Q: A tyrosine on one of the target's helices lies amid the site, ringed by binder side chains. The target is the amidotransferase component of a bacterial anthranilate or para-aminobenzoate synthase.

Target sequence: MVLMIDNYDSFTYNIVQYCLELGADIKVVRNDEISIADIQKLNCEKIIISPGPCSPNEAGISLDIVKNFKNTLPIFGICLGHQSIAQYFGAKIIEAKNMMHGKTSVINQDANNKSILFKNITSSFVATRYHSLVVEDKNLPSDIVVTARSDDDNEIMALEIKNTQIYGVQFHPESILSEYGKVIIQNFLDI

The starting minibinder has 63 residues: MSPEELKKFAREEYEEFEELVSSGGSNLEEYFRRLMALLDRNNISYREFMFYVEELIIEDELQ

Predicted starting complex, target first:
């Protein structure tokens, strides 16, 4: 069973549909309606942290999930979830160079740091961005590995955490305008 | 179905989804199965339906 933490975001709709289409057993819970102890009792196999408003500081249980499950479960953070992962590991969350409101960018995979999330995906692809905040691209903690960037404004678009199964993407793979979105979600579900 | 009718339908279906999540999220598979059947009976592709859902999100009408 895959547990999805809904940060009260409308894109949760399409993430859930993609997971169900791919055959996942998914449970959705709001970020303020479950405890760490409750999650432990669910015996879930993976956690997805949804997009959402505001910053990681306002994302309910999202930071605590990263803290408590970083060494035991695969975690996939999308947009706000990606930012919550990065913040937990010591990165700063700052205003983006360009505020994105449903616009697409070309996403370039890092030449050296390949991600399992991008298996069977071209080195460059188009994805939807919907965000005003990003992970600051300086003084990154050594545990954070950048795995993709935007071609237009060179913002961090994907990351993973060394020696864990924790992945984040800033872009919205669940958007119908994103290339390979279902493939990215499948690659996570396959872990 | 017209673009306006599809947008209204998309809003109504999203609101039902939100109600299911608020009620514990136990019927989501059944909800999407029912939705797919309804789209099929009306000759609407899921991609076309989702286009209107995302249009509503971008316009901030679902938040």
């Amino acid at each position: 069973m895959v547990l999805m933490i809904d940060n009260y975001d409308s894109f949760t709709y399409n993430i859930v549909q993609y997971c169900l289409e791919l055959g996942a057993d998914i449970k959705v819970v709001r970020n303020d309606e479950i405890s760490i102890a409750d999650i432990q009792k669910l015996n879930c196999e993976k956690i997805i942290i949804s997009p959402g408003p505001c910053s990681p500081n306002e994302a309910g249980i999202s930071l605590d999930i990263v803290k408590n499950f970083k060494n035991t479960l695969p975690i996939f953070g999308i947009c706000l979830g990606h930012q919550s992962i990065a913040q937990y590991f010591g990165a700063k969350i700052i205003e983006a160079k360009n505020m994105m409101h449903g616009k697409t960018s070309v996403i370039n995979q890092d030449a050296n740091n390949k991600s399992i999330l991008f298996k069977n995906i071209t080195s460059s692809f188009v994805a939807t961005r919907y965000h005003s905040l990003v992970v600051e691209d300086k003084n990154l903690p050594s545990d954070i590995v950048v795995t993709a960037r935007s071609d237009d404004d060179n913002e961090i678009m994907a990351l993973e955490i060394k020696n864990t199964q924790i992945y984040g993407v800033q872009f919205h793979p669940e958007s119908i305008l994103s290339e390979y979105g279902k493939v990215i979600i499948q690659n996570f579900l396959d872990i | 179905m017209s673009p306006e009718e599809l947008k209204k339908f998309a809003r109504e279906e999203y609101e039902e989804f939100e109600e299911l999540v608020s009620s514990g999220g136990s019927n989501l598979e059944e909800y999407f199965r029912r939705l797919m059947a309804l789209l099929d009976r009306n000759n609407i592709s899921y991609r076309e339906f989702m286009f209107y859902v995302e249009e509503l999100i971008i316009e901030d009408e679902l938040q």

How does it sit?

A: Its three helices gather around that tyrosine, the target's Tyr13, and reach neighboring strands and loops. Every structure and outcome here is computed, and none comes from a binding measurement. Mutations are in the binder, and each design is compared with the baseline, the best design so far.

Q: Give me a call on glycine 24 to tryptophan: keep, cut, or indifferent?

A: Cut; predicted binding worsens. The binder's Gly24, in a loop, only grazes the target's Lys27 and Val28. Tryptophan rests against the target's Lys27, Val29 and Ile34, but the added contact does not pay. The loop may need glycine's flexibility.

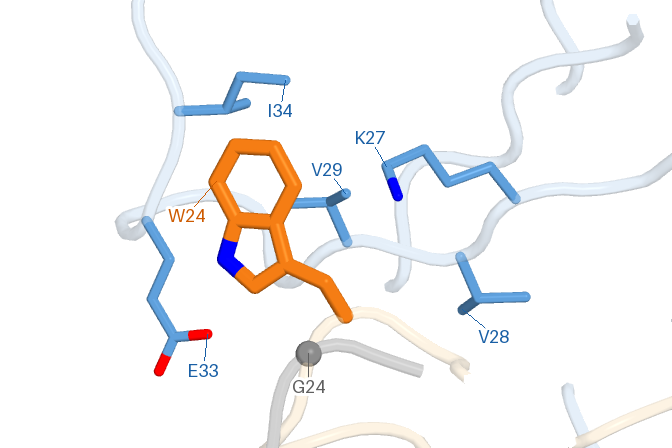
Glycine 24 to tryptophan near the target's Lys27, Val29 and Ile34, with the old side chain gray, the new one orange and target residues blue. In every panel, a dashed line is a polar contact in that particular model; a bond that most other predictions lack is treated as absent in the text.

Q: Does the design with leucine 35 to alanine and tyrosine 46 to valine outperform the baseline?

A: No, it is predicted to underperform. On the binder's second helix, Leu35 brushes the target's Tyr13, while alanine makes no lasting contact. On the third, Tyr46 hydrogen-bonds to the target's Asn14 and lies against Gln17, whereas valine hardly reaches Gln17 and Glu21. Both side chains shrink, and either could be responsible.

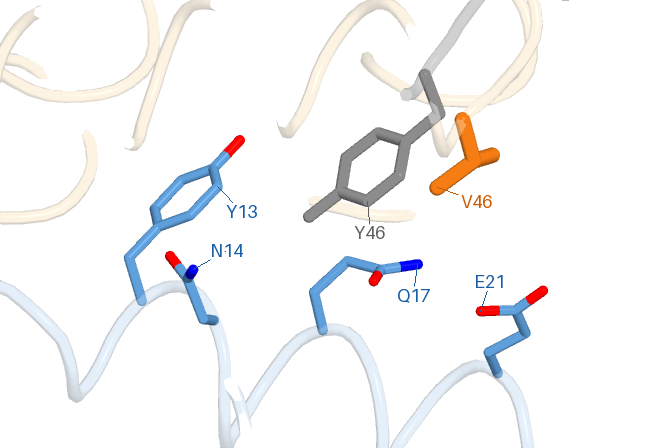
Tyrosine 46 to valine, with the target's Tyr13, Asn14, Gln17 and Glu21.

Q: Would glycine 25 to serine strengthen the binder's grip?

A: Yes, it strengthens predicted binding, and Ser25 joins the baseline. Glycine skims the target's Val28, and serine has no stable target contact. Elsewhere, hydrogen bonds appear from the binder's Tyr14 to the target's Ser10 and from the binder's Glu54 to the target's Asn14. Serine may act indirectly by steadying the loop.

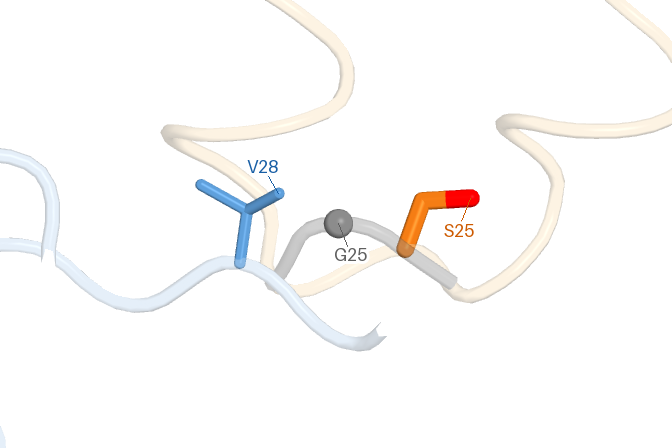
Glycine 25 to serine, with the target's Val28.

Q: Does glutamate 18 to arginine, with arginine 47 to alanine, improve binding, or is it a liability?

A: The pair is a large predicted liability. Glu18, on the binder's first helix, forms a salt bridge with the target's Arg30, despite lying near the like-charged Asp6. Arginine makes only a backbone hydrogen bond there and brings positive charge toward positive charge. Meanwhile, Ala47 gives up arginine's hydrogen bond to the backbone of the target's Ile176. Both losses could matter.

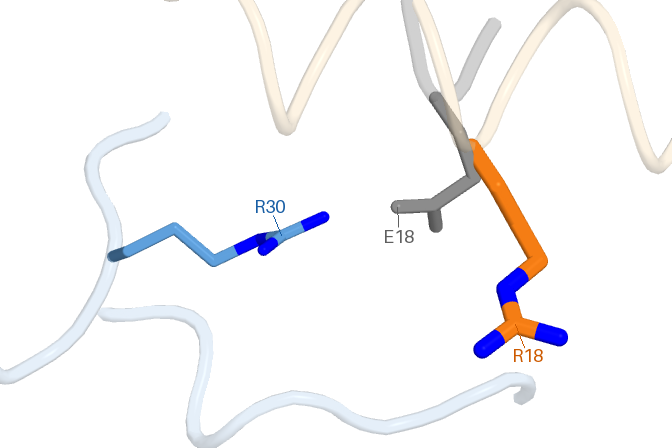
Glutamate 18 to arginine, with the target's Arg30.

Q: With glutamate 13 to phenylalanine, would the binder hold on more firmly?

A: No, far less firmly in the prediction. Either side chain, on the first helix, makes only glancing contact with the target's Tyr13. Contacts shift along the binder's second helix, where Leu28 leaves the target's Val28 and Phe32 leaves Tyr13, but that does not clearly explain so large a drop.

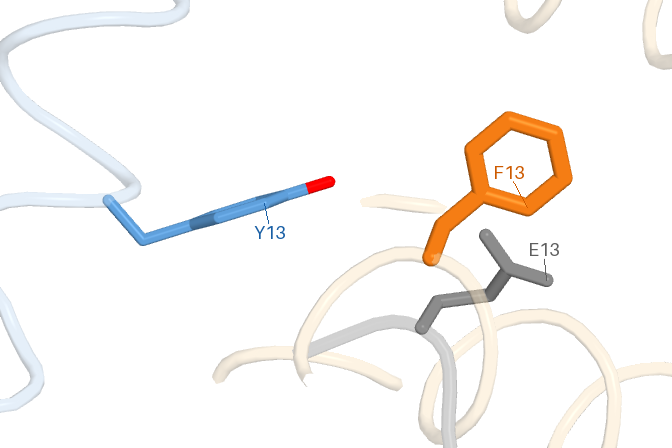
Glutamate 13 to phenylalanine, with the target's Tyr13.

Q: What is the call on isoleucine 57 to leucine?

A: Cut; modelled binding worsens. Both isomers, on the third helix, sit against the target's Ser10 and Phe11. However, the binder's Glu54 loses its hydrogen bond to the target's Asn14 and its packing against Ile176. The different branching may unsettle this neighbor.

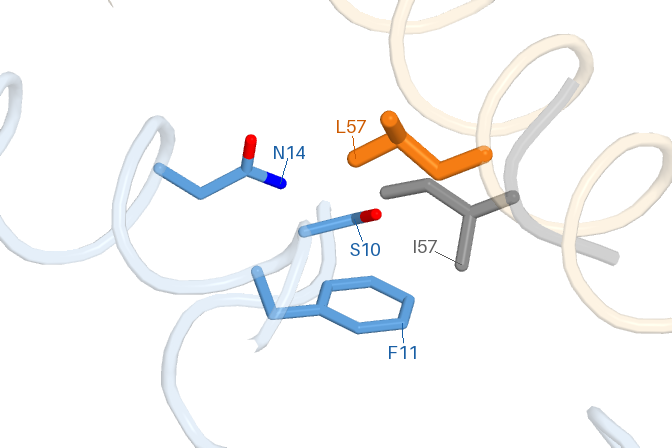
Isoleucine 57 to leucine, with the target's Ser10, Phe11 and Asn14.

Q: Does the valine 53 to arginine design outperform the baseline?

A: No, it is predicted to underperform badly. The binder's Val53, on the third helix, nestles against the target's Tyr13. Arginine keeps that contact and hydrogen-bonds to the backbone of the target's Ser10, but the binder's Tyr14 loses its own bond to Ser10. A long, charged side chain probably crowds a spot suited to a compact, nonpolar one.

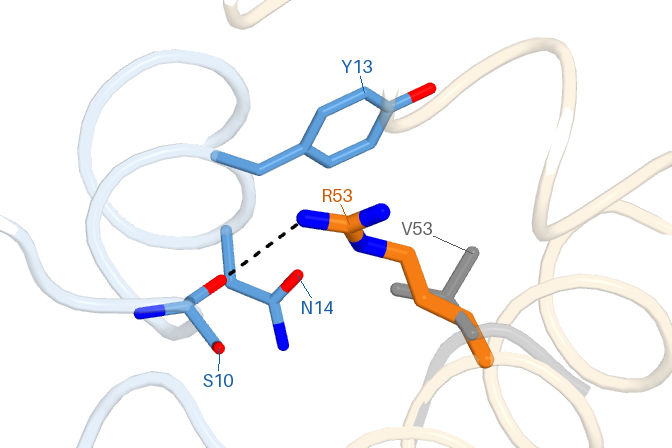
Valine 53 to arginine, with the target's Ser10, Tyr13 and Asn14.

Q: Would glutamate 54 to methionine strengthen the grip?

A: No, the predicted grip is far weaker. The binder's Glu54 packs against the target's Phe11, Ser175 and Ile176, and hydrogen-bonds to Asn14, Ser175 and the Ile176 backbone. With methionine, the binder cannot be placed reliably, so its contacts are unknown. Losing the carboxylate that accepts those bonds is the likely cause.

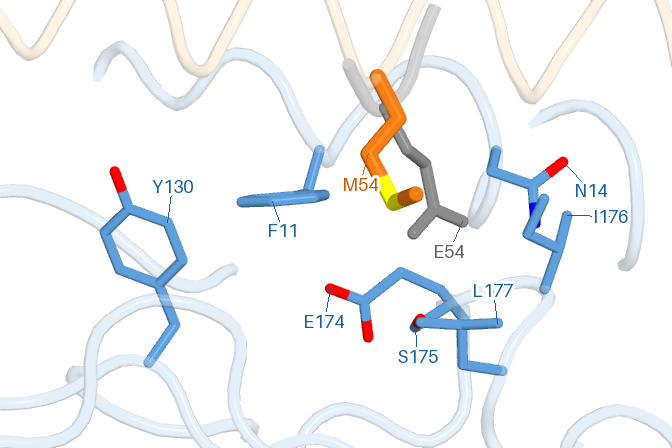
Glutamate 54 to methionine, with the target's Phe11, Asn14, Ser175 and Ile176.

Q: Is arginine 47 to tyrosine an improvement or a liability?

A: It is a predicted liability. On the binder's third helix, Arg47 hydrogen-bonds to the backbone of the target's Ile176. Tyrosine merely leans on that residue, and the binder's Glu54 stops packing against it. This target loop seems better served by the hydrogen bond than by a ring.

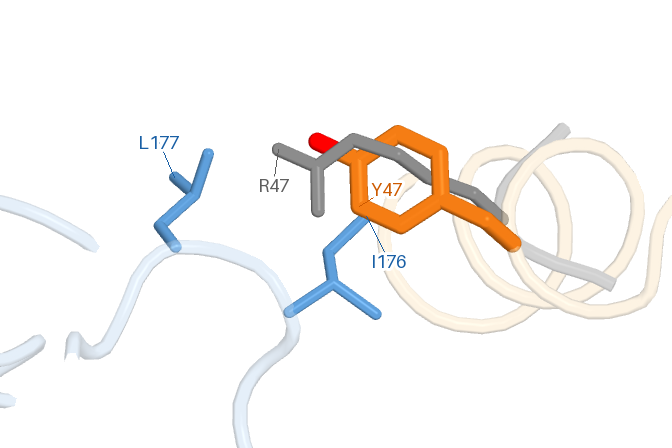
Arginine 47 to tyrosine, with the target's Ile176 and Leu177.

Q: Would leucine 28 to isoleucine, with glutamate 54 to aspartate, give a firmer hold?

A: No, a far looser one is predicted, with no trustworthy binding arrangement. In the baseline, Leu28 on the binder's second helix touches the target's Val28. Aspartate keeps the charge of the binder's Glu54 but may be too short to reach its partners. The isoleucine could also contribute.

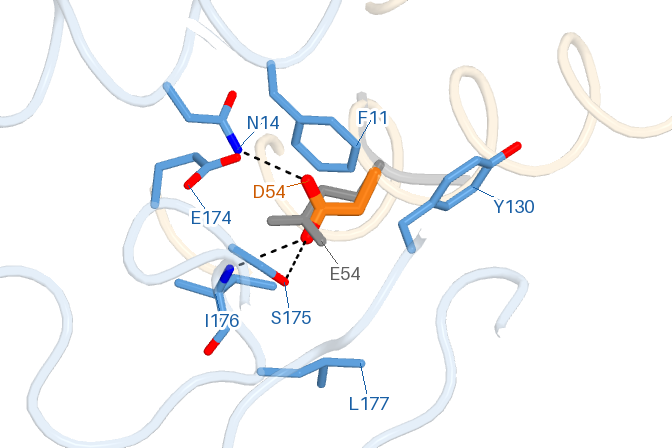
Glutamate 54 to aspartate, with the target's Phe11, Asn14, Ser175 and Ile176.

Q: Keep, cut, or indifferent on arginine 47 to tyrosine with isoleucine 57 to lysine?

A: Cut; computed binding worsens sharply. Tyr47 again trades a hydrogen bond for packing on the target's Ile176. Lys57 still meets the target's Ser10 and Phe11, but the binder's Tyr14 loses its bond to Ser10 and its Val53 leaves the target's Tyr13. Tyr47 alone costs less, suggesting that lysine adds harm, perhaps by placing charge against Phe11.

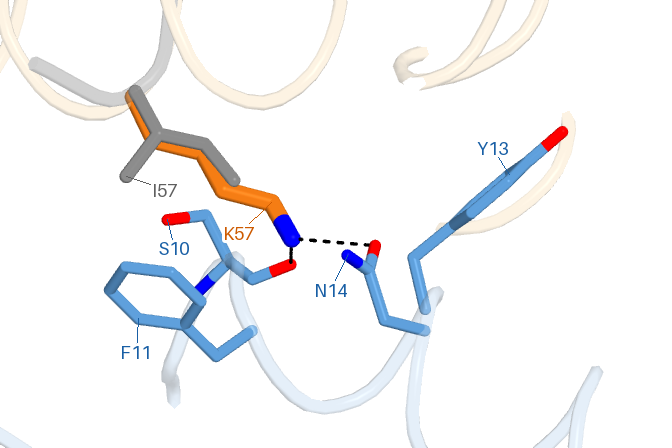
Isoleucine 57 to lysine, with the target's Ser10, Phe11, Tyr13 and Asn14.

Q: Does tyrosine 46 to phenylalanine outperform the baseline?

A: Yes, it is predicted to outperform, and Phe46 is carried forward. In this baseline, the binder's Tyr46 rests on the target's Gln17 without its earlier hydrogen bond. Phenylalanine spreads across the target's Gln17, Tyr18 and Glu21, so dropping the hydroxyl may let the ring settle better. The gain comes even though the binder's Phe32 shifts from the target's Tyr13 and Gln17 toward Glu21, and its Glu54 loses the bond to the target's Asn14.

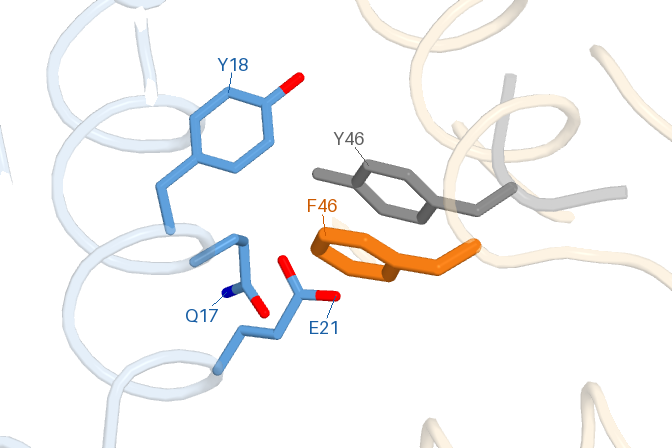
Tyrosine 46 to phenylalanine, with the target's Gln17, Tyr18 and Glu21.

Q: Would serine 22 to leucine tighten the grip?

A: No, it greatly weakens the modelled grip. Ser22, on the binder's first helix, hydrogen-bonds to the target's Arg30, which leucine scarcely touches. The binder's Glu18 also loses its salt bridge to Arg30, and its Val21 loses contact with that arginine. The small hydroxyl appears to help hold this cluster together.

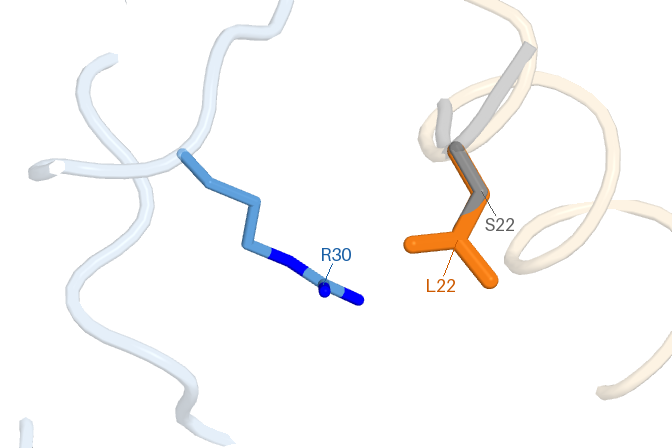
Serine 22 to leucine, with the target's Arg30.

Q: Does glutamate 13 to glutamine, with leucine 35 to lysine, improve binding, or is it a liability?

A: It improves predicted binding, and both mutations enter the baseline. Gln13, like glutamate, only brushes the target's Tyr13. Leu35 grazes the target's Tyr13 and Gln17, whereas lysine's amine hydrogen-bonds to Gln17. The binder's Glu54 also regains its bond to the target's Asn14. Lysine offers the more visible explanation, but neither mutation is tested alone.

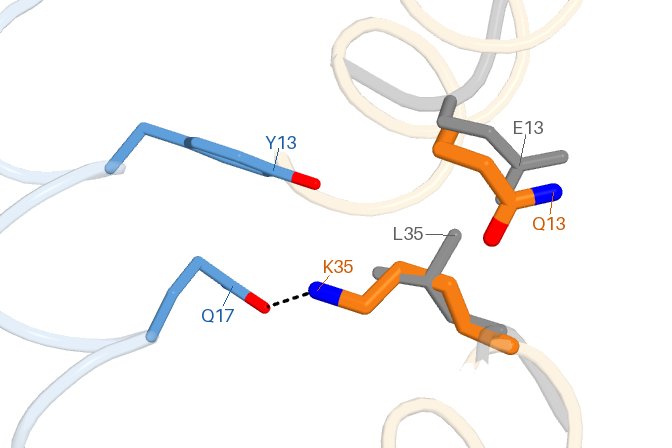
Leucine 35 to lysine and glutamate 13 to glutamine, with the target's Tyr13 and Gln17.

Q: On this baseline, would glutamate 54 to methionine make the binder hold more firmly?

A: No, far less firmly, as modelled. This time the contacts can be read: methionine still packs against the target's Phe11 and Ile176, but glutamate's hydrogen bonds to Asn14, Ser175 and the Ile176 backbone are gone. Packing alone appears unable to replace them.

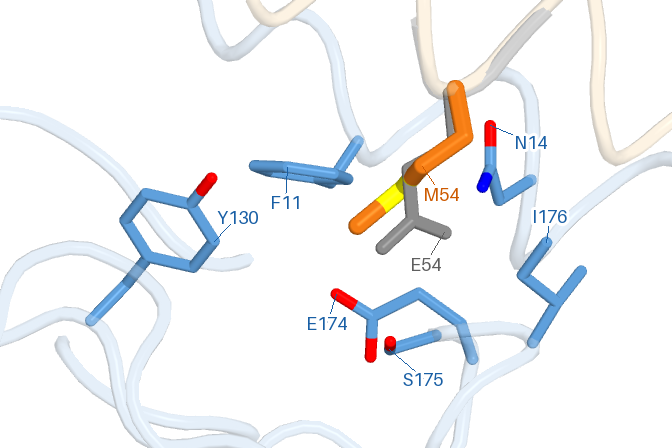
Glutamate 54 to methionine, with the target's Phe11, Asn14, Ser175 and Ile176.

Q: And the call on serine 23 to glutamine?

A: Indifferent; predicted binding is flat, and the baseline stays. At this end of the binder's first helix, neither side chain keeps contact with the target, which probably explains the tolerance.

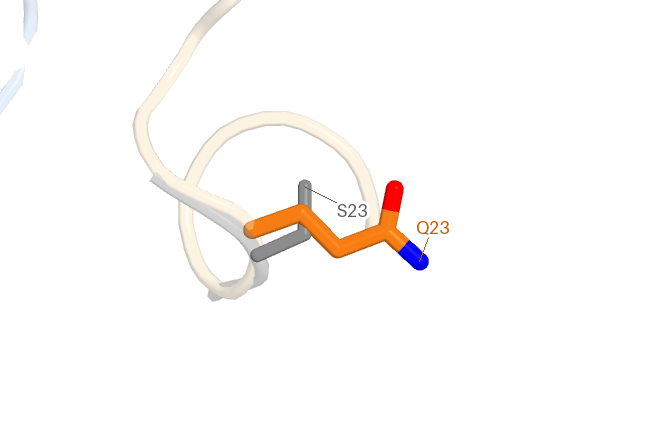
Serine 23 to glutamine, with no target residue close enough to draw.

Q: Does glutamate 29 to aspartate outperform the baseline?

A: No, they are predicted to perform alike, so glutamate stays. On the binder's second helix, Glu29 just skims the target's Leu20. Aspartate lies near the target's like-charged Asp25 at no evident cost, perhaps because this is the edge of the interface.

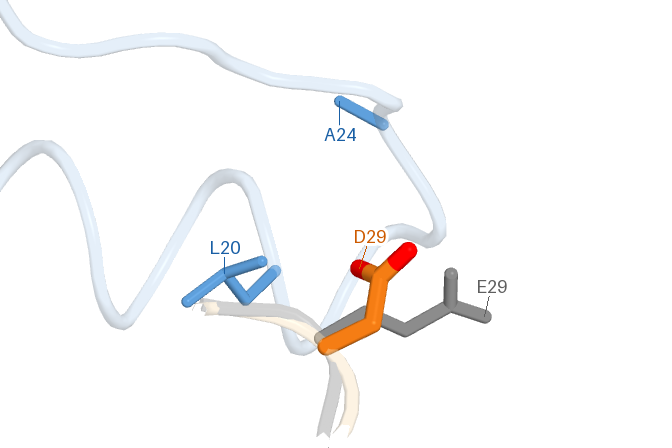
Glutamate 29 to aspartate, with the target's Leu20 and Ala24.

Q: Which design is best overall?

A: The one combining glycine 25 to serine, tyrosine 46 to phenylalanine, glutamate 13 to glutamine and leucine 35 to lysine. It is predicted to bind far better than the start, with a confidently modelled interface.

Final sequence: MSPEELKKFAREQYEEFEELVSSGSSNLEEYFRRKMALLDRNNISFREFMFYVEELIIEDELQ

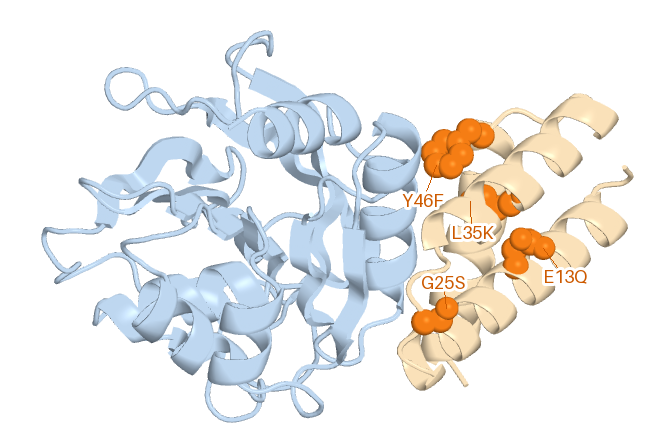
The final complex, with the target pale blue, the binder pale orange and side chains that differ from the start as orange spheres.

Q: What does this target want from a binder?

A: The predictions favor a largely nonpolar core with polar anchors around it. The binder's Tyr14, Phe17, Phe49, Met50 and Val53 enclose the target's Tyr13, and the binder's Tyr31 hydrogen-bonds to it. Along the same target helix, they favor isoleucine at binder position 57 against Ser10 and Phe11, and phenylalanine at 46 across Gln17, Tyr18 and Glu21.

For anchors, they favor glutamate at binder position 54, linking the target's Asn14 to its Ser175 and Ile176, and arginine at 47 for the Ile176 backbone. The target's Arg30 is best met by serine at 22, probably aided by glutamate at 18. Serine at 25 seems to help indirectly, and lysine at 35, bonding to the target's Gln17, is favored in company with glutamine at 13.

They argue against replacing those anchors with hydrophobic side chains, putting long positive ones at 53 or probably 57, and adding aromatic bulk at 13 or 24. Binder positions 23 and 29 tolerate the mild changes tried.